The target is a DUF4258 domain-containing protein from Chloroflexota.

Target sequence: MPYRVSNHAREEAQRRGIPMELIQQVMASPGQIVAAHRGRNAYQSKVEIDGALYLVRIIVELGDPTSIITVYRTSKIEKYWSSDE

Starting antibody Fv, numbered sequentially along each chain: VH: QVQLKQSGAELMKPGASVKISCKATGYTFTYYYYEWVKQRPGHGLEWIGEIFPAFNIINYNEKFKGKATLTADTSSNTAYMQLSSLTSEDSAVYYCARDSSREDEEDYDDRIAFWGQGTSVTVSS VL: DIQLTQSPASLSASVGETVTITCRASGNINNMFAWYQQKQGKSPQLLVYNTDDLEDGVPSRFSGSGSGTQYSLKINSLQPEDFGNYYCQHQAEYPLTFGGGTKLELK

Backbone model:
Amino acid sequence: MPYRVSNHAREEAQRRGIPMELIQQVMASPGQIVAAHRGRNAYQSKVEIDGALYLVRIIVELGDPTSIITVYRTSKIEKYWSSDE
Amino acid sequence: QVQLKQSGAELMKPGASVKISCKATGYTFTYYYYEWVKQRPGHGLEWIGEIFPAFNIINYNEKFKGKATLTADTSSNTAYMQLSSLTSEDSAVYYCARDSSREDEEDYDDRIAFWGQGTSVTVSS
Amino acid sequence: DIQLTQSPASLSASVGETVTITCRASGNINNMFAWYQQKQGKSPQLLVYNTDDLEDGVPSRFSGSGSGTQYSLKINSLQPEDFGNYYCQHQAEYPLTFGGGTKLELK
Repeated sequence: MPYRVSNHAREEAQRRGIPMELIQQVMASPGQIVAAHRGRNAYQSKVEIDGALYLVRIIVELGDPTSIITVYRTSKIEKYWSSDE
Repeated sequence: QVQLKQSGAELMKPGASVKISCKATGYTFTYYYYEWVKQRPGHGLEWIGEIFPAFNIINYNEKFKGKATLTADTSSNTAYMQLSSLTSEDSAVYYCARDSSREDEEDYDDRIAFWGQGTSVTVSS
Repeated sequence: DIQLTQSPASLSASVGETVTITCRASGNINNMFAWYQQKQGKSPQLLVYNTDDLEDGVPSRFSGSGSGTQYSLKINSLQPEDFGNYYCQHQAEYPLTFGGGTKLELK
């Protein structure tokens, strides 16, 4: 699906080990899409980065195009991963 | 450190317009939501709306559409709210606030943690 | 719009007491819930977010709980600095709304 991301968000995500290629993979084939605050969605996948398992979370504002609000990774997978998926 | 500094108190005549500023320091301005909240004496808190400067995404409380206009100037790291056609019901303290996008890698929680000091608007007759 | 009914509107208590403030939502807000303290002449200060997560720097005598449509803020062993106004808020959908507030006064 079409989406937009600012250069700043790309640079911040890459500094945290989430390059644009990974963002593209998660947006194209998320492990889960879960509800976030204010009717936003989190596209999320479990991803191995530098030998450690993380949950990559992409927070989006739905629209035309969908806008990526933030991209981050967390080791606190249980906090965000839905057991239904 | 995150700081939001609002413009000073305003004494306004009915029918006028006022523009309140909210200057952000200590971080990259454009990639956060900035919230605006109204507080009349004894009436609690009302959410007016929010702006995401990077994409100029603006979400209004329907109650305030036509009354409030939210803008942002990325060159000055400042969010603005303009109130139009002022009446006595617009006399209030107005707050800007930033949603808390993460300071560390481990959490994103959409929380309104950083508040400006407030701007008092008084509409006289 | 999801409406929040906060109670009580006013509460008198003594230092050392434990108090509970409640907030009921008109629809399911799926734990997207926050509590704020506001002292006279000051900006609101976040106490609790996501129902039970304590904001950094907030004393552990504050705690939040709830689910679905029913949420509470508990203050154990009140201190003099805890008197003021308290507001609940949801962030489940637009518009964000606040409860009507609770004025916590020294008895």

All structures and effects on binding described here are computed predictions, and none has been measured.

The first trial, heavy-chain Y33F, is predicted to leave binding about the same. The CDR-H1 tyrosine rests against target R40 and I69 and hydrogen-bonds to E61. Phenylalanine keeps the packing without that bond, suggesting the hydroxyl is dispensable. The starting design remains the incumbent.

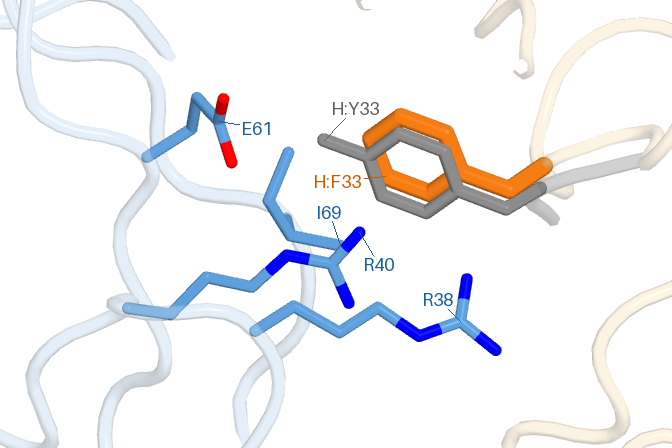
Heavy-chain Y33F, with the old side chain in gray, the new one in orange, and target R38, R40, E61 and I69 in blue. The close-ups each come from a single predicted structure, whose polar contacts are dashed; the text follows the consensus of the predictions, so the two can differ.

Light-chain M32E, in CDR-L1, is computed to be neutral and is not kept. Methionine lies against target A36 and H37, while glutamate contacts only H37, adding a hydrogen bond. Light-chain N50 loses its own bond to that histidine, so the changes may cancel out.

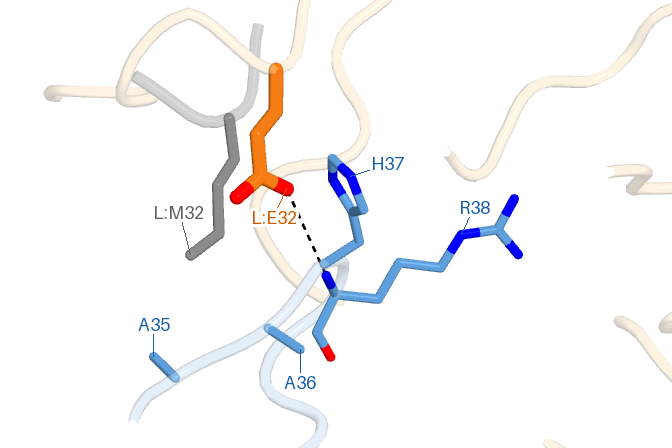
Light-chain M32E beside target A35, A36, H37 and R38.

Heavy-chain D110E is predicted to improve binding and becomes the incumbent. Both acids at this CDR-H3 position touch target H37 and form salt bridges with R38 and R40, though glutamate gives up the packing against R38. No new contact explains the gain; perhaps the longer side chain reaches the arginines more comfortably.

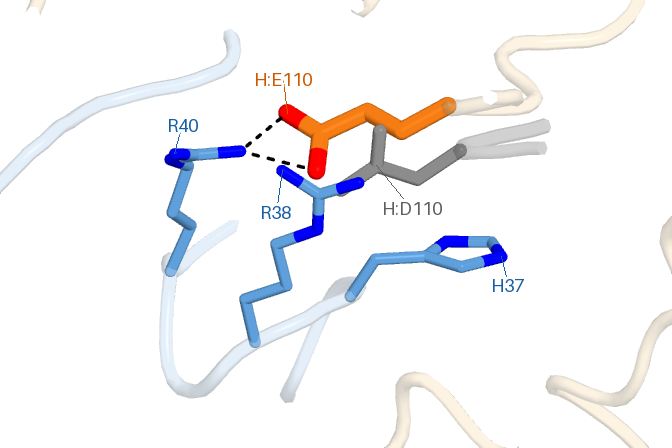
Heavy-chain D110E with target H37, R38 and R40.

With heavy-chain E103K, predicted affinity is essentially unchanged, and the incumbent stays. This CDR-H3 glutamate makes backbone hydrogen bonds to target R15 and R16 but sits near the similarly charged E12. Lysine has no consistent contact, so relief from repulsion may offset the lost bonds.

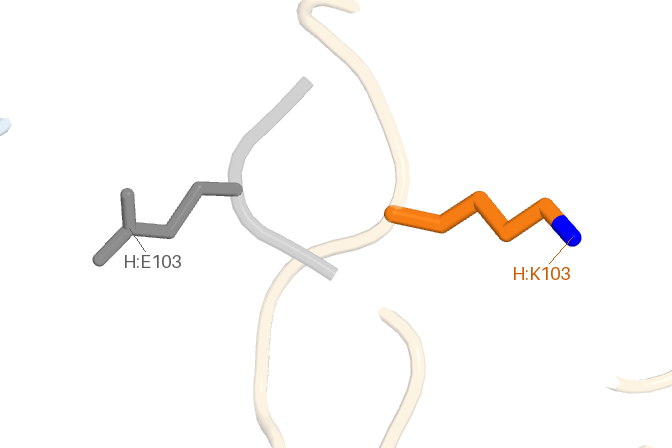
Heavy-chain E103K, with the old binder overlaid on the new pose and no target residue near enough to draw.

Heavy-chain E106L, also in CDR-H3, is computed to be unfavorable. Glutamate hydrogen-bonds to target S75 and, through the backbone, to T74. Leucine instead leans on R16 and makes a backbone bond to R73. Its hydrocarbon side chain cannot accept hydrogen bonds, which probably makes it a poor partner for S75.

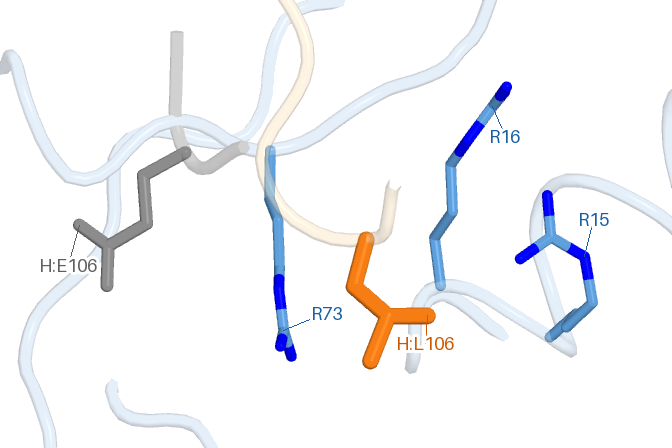
Heavy-chain E106L near target R15, R16 and R73, with the old binder overlaid on the new pose.

Next door, heavy-chain D107Y is predicted to impair binding. Aspartate forms salt bridges with target K76 and K79 and a hydrogen bond with Y80, whereas tyrosine only grazes R16, Y72 and R73. Removing the negative charge beside the lysines is the likely cost.

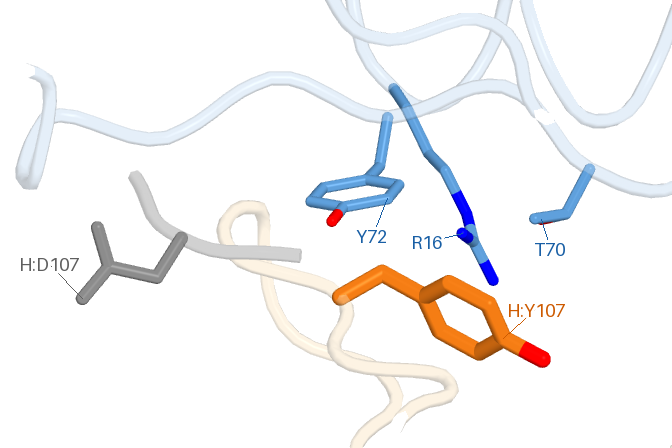
Heavy-chain D107Y near target R16, T70 and Y72, with the old binder overlaid on the new pose.

Predicted affinity is also lower for heavy-chain D107W. Tryptophan does stay against target K76, K79 and Y80, but without aspartate's salt bridges or hydrogen bond. Covering this patch is apparently no substitute for matching its charge.

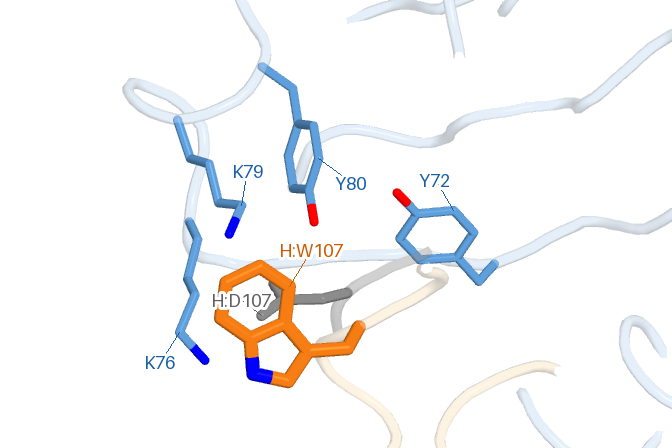
Heavy-chain D107W among target Y72, K76, K79 and Y80.

Light-chain Y94L, in CDR-L3, is predicted to be helpful and joins heavy-chain D110E in the incumbent. Tyrosine lies against target R38 and hydrogen-bonds to R40; leucine retains only the R38 contact. Elsewhere, heavy-chain D109 gains a salt bridge to target K79 and heavy-chain D104 a backbone bond to R16, although heavy-chain E50 ends up near the acidic target E61. The benefit may therefore come from how the whole interface settles around the smaller side chain.

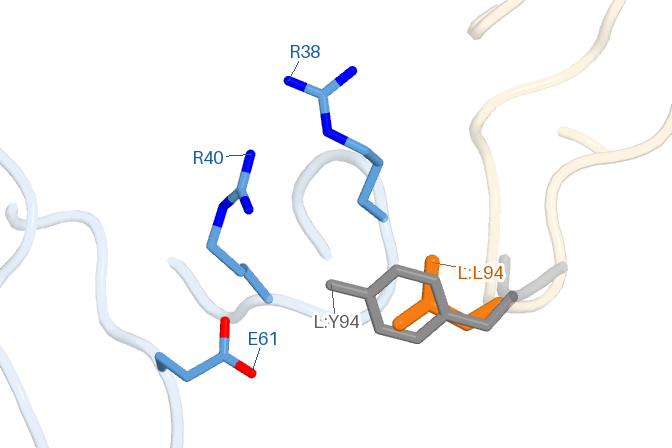
Light-chain Y94L with target R38, R40 and E61.

Heavy-chain Y33D is computed to be unfavorable. Aspartate makes salt bridges with target R38 and R40, but gives up the ring's packing against R40 and I69 and the bond to E61. Light-chain Q91 also loses a hydrogen bond to target R38. Since phenylalanine is tolerated here, the missing ring seems to outweigh the new charge pairs.

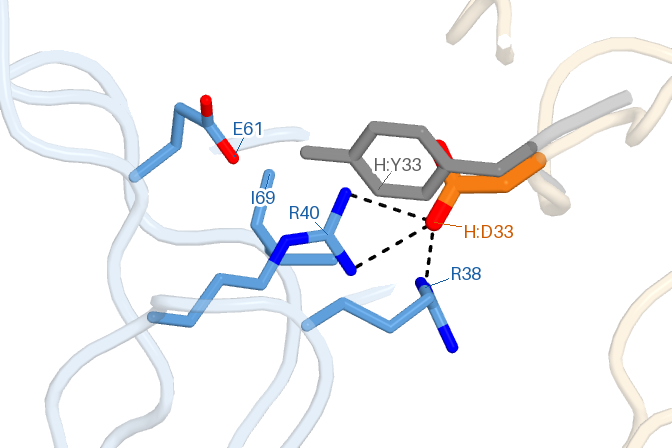
Heavy-chain Y33D with target R38, R40, E61 and I69.

Heavy-chain Y31G, in CDR-H1, is predicted to be harmful. Tyrosine covers N7, H8 and E11 on a target helix and hydrogen-bonds to E11, while glycine merely brushes H8. Heavy-chain Y32 picks up contact with that histidine, but apparently cannot replace the lost side chain, and some CDR-H3 contacts disappear too.

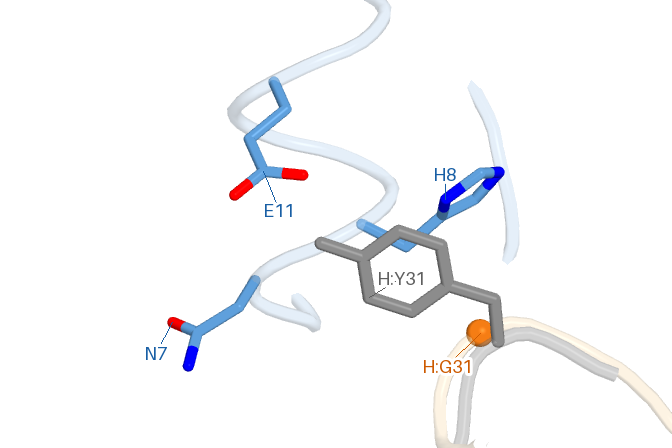
Heavy-chain Y31G beside target N7, H8 and E11.

For heavy-chain N59D, in CDR-H2, predicted affinity is lower. Asparagine hydrogen-bonds to target E61. Aspartate has nearly the same shape, but replaces the amide donor with a negative charge that presumably repels the glutamate.

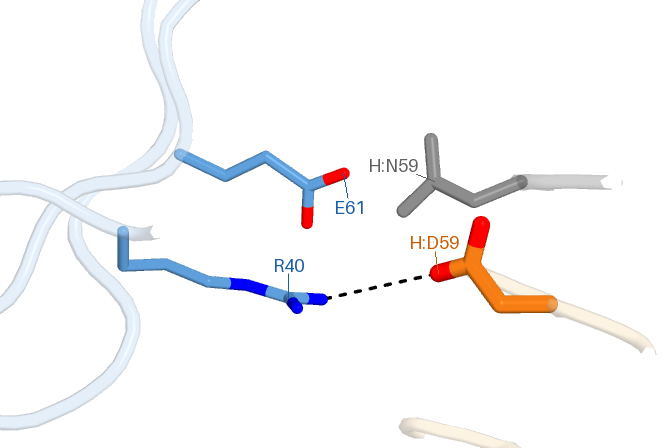
Heavy-chain N59D with target R40 and E61.

Heavy-chain D104E is predicted to impair binding. The backbone hydrogen bond from this CDR-H3 position to target R16 vanishes, and glutamate finds no lasting partner. Heavy-chain Y31 also slips from target N7 and E11 toward S6. The charge is unchanged, so the extra length may disturb how the loop sits.

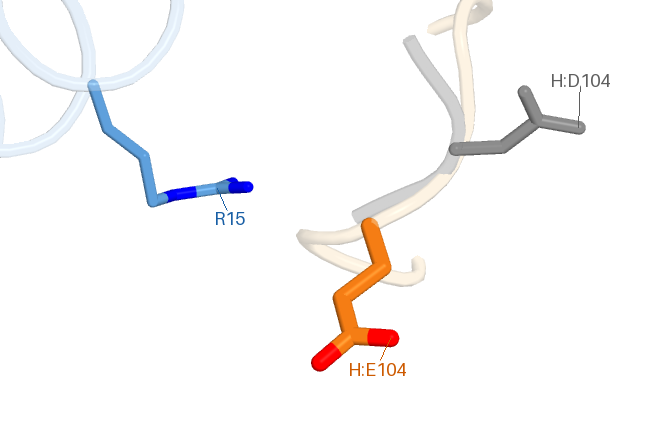
Heavy-chain D104E near target R15.

Heavy-chain I57R, in CDR-H2, is computed to be strongly unfavorable. Isoleucine rests against target E61. Arginine keeps that contact and adds a salt bridge, but it also approaches the positive target R4, and heavy-chain Y31 loses its hold on target N7 and E11. Repulsion and displacement plausibly overwhelm the new attraction.

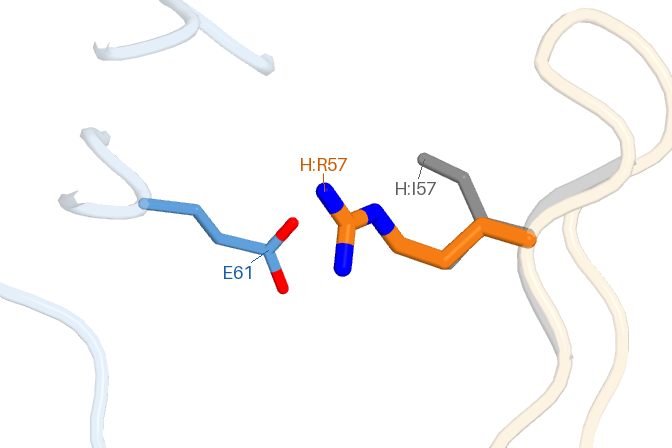
Heavy-chain I57R beside target E61, with the old binder overlaid on the new pose.

Heavy-chain D107A is predicted to be harmful. The salt bridges to target K76 and K79 go, leaving alanine in faint contact with Y72 and Y80. A small neutral residue falls short here just as the large aromatics do, which points to the lost charge more than to crowding.

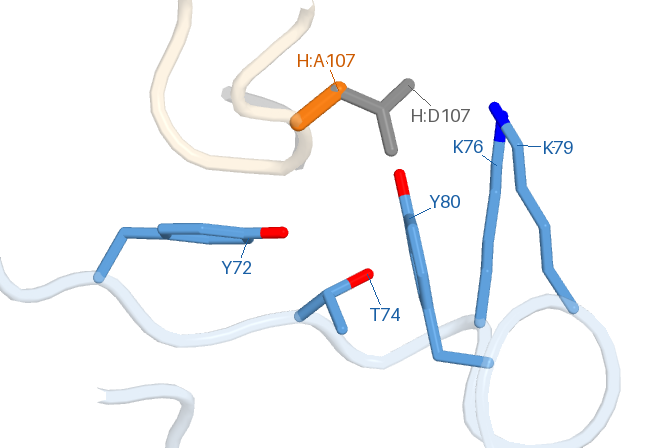
Heavy-chain D107A with target Y72, T74, K76, K79 and Y80.

Predicted affinity is far lower with heavy-chain Y33Q. The antibody docks in another orientation, where glutamine hydrogen-bonds to target R16 in place of tyrosine's contacts with R40, I69 and E61. The ring may help hold the original arrangement together.

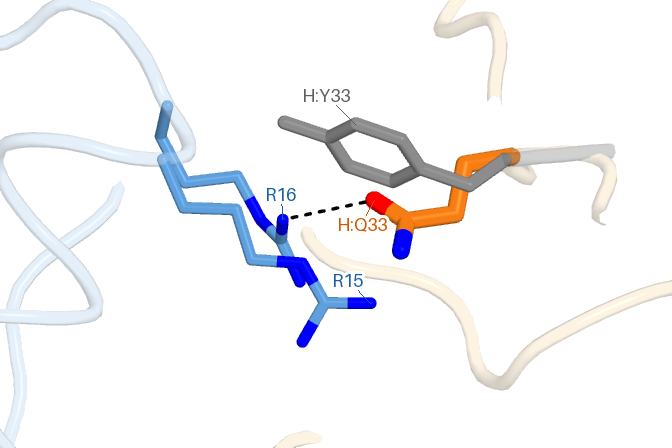
Heavy-chain Y33Q near target R15 and R16, with the old binder overlaid on the new pose.

Heavy-chain Y33S is predicted to impair binding severely. Serine loses tyrosine's contacts and scarcely reaches target R38. Heavy-chain F55 gains contact with target I69, but heavy-chain Y31 and F52 lose packing. Taken together, the variants suggest that this position needs an aromatic ring, with aspartate's salt bridges offering only partial compensation.

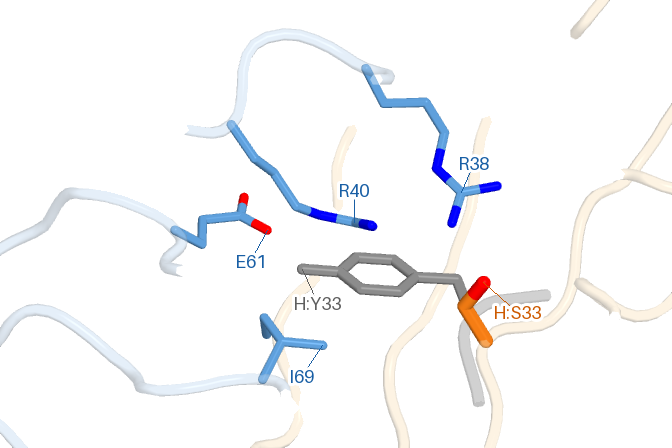
Heavy-chain Y33S with target R38, R40, E61 and I69.

Heavy-chain A54E, in CDR-H2, is computed to be favorable and becomes the incumbent. Alanine has no regular contact with the target. Glutamate reaches target S6 and N7 and hydrogen-bonds to the N7 backbone. These residues lie at the start of a helix, where exposed backbone NH groups often welcome a carboxylate, which may explain the gain.

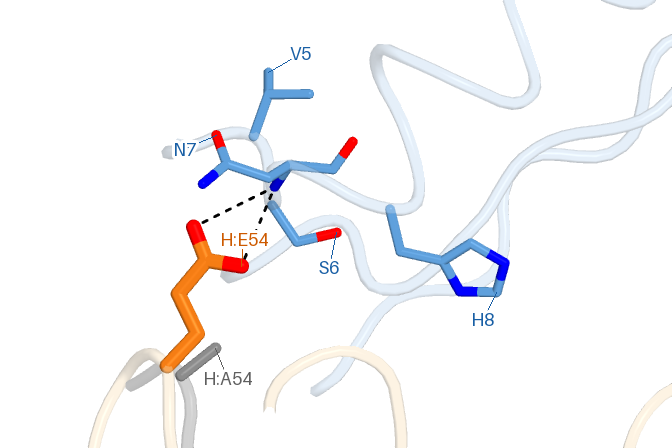
Heavy-chain A54E beside target V5, S6, N7 and H8.

The best design overall carries heavy-chain A54E/D110E and light-chain Y94L. Its predicted affinity is far higher than that of the starting design, and its interface is modelled with confidence.

Final sequence: VH: QVQLKQSGAELMKPGASVKISCKATGYTFTYYYYEWVKQRPGHGLEWIGEIFPEFNIINYNEKFKGKATLTADTSSNTAYMQLSSLTSEDSAVYYCARDSSREDEEDYDERIAFWGQGTSVTVSS VL: DIQLTQSPASLSASVGETVTITCRASGNINNMFAWYQQKQGKSPQLLVYNTDDLEDGVPSRFSGSGSGTQYSLKINSLQPEDFGNYYCQHQAELPLTFGGGTKLELK

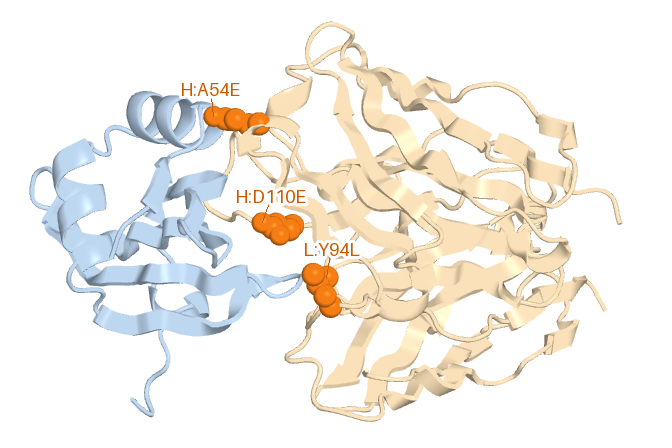
The whole final complex, with the target in pale blue, the binder in pale orange, and the mutated side chains as orange spheres.

Against this target, the predictions favor acids at the basic patches: glutamate at heavy-chain 110 for target R38 and R40, and aspartate at heavy-chain 107 for K76 and K79. In the final model, heavy-chain E35, E50 and D99 also pair with target R38, and heavy-chain D109 with K79, though these positions go untested. Glutamate is favored at heavy-chain 54 for the target N7 backbone and at heavy-chain 106 for S75.

The favored packing comes from an aromatic ring at heavy-chain 33 against target R40 and I69, tyrosine at heavy-chain 31 against the helix bearing H8, and leucine at light-chain 94 against R38. Next to target E61, the predictions prefer the neutral heavy-chain I57 and N59.

They argue against removing those rings, neutralizing heavy-chain 106 or 107, lengthening heavy-chain D104, or placing like charges beside target E61 or R4. Even a new salt bridge can come with lower predicted affinity when it costs packing or brings repulsion nearby.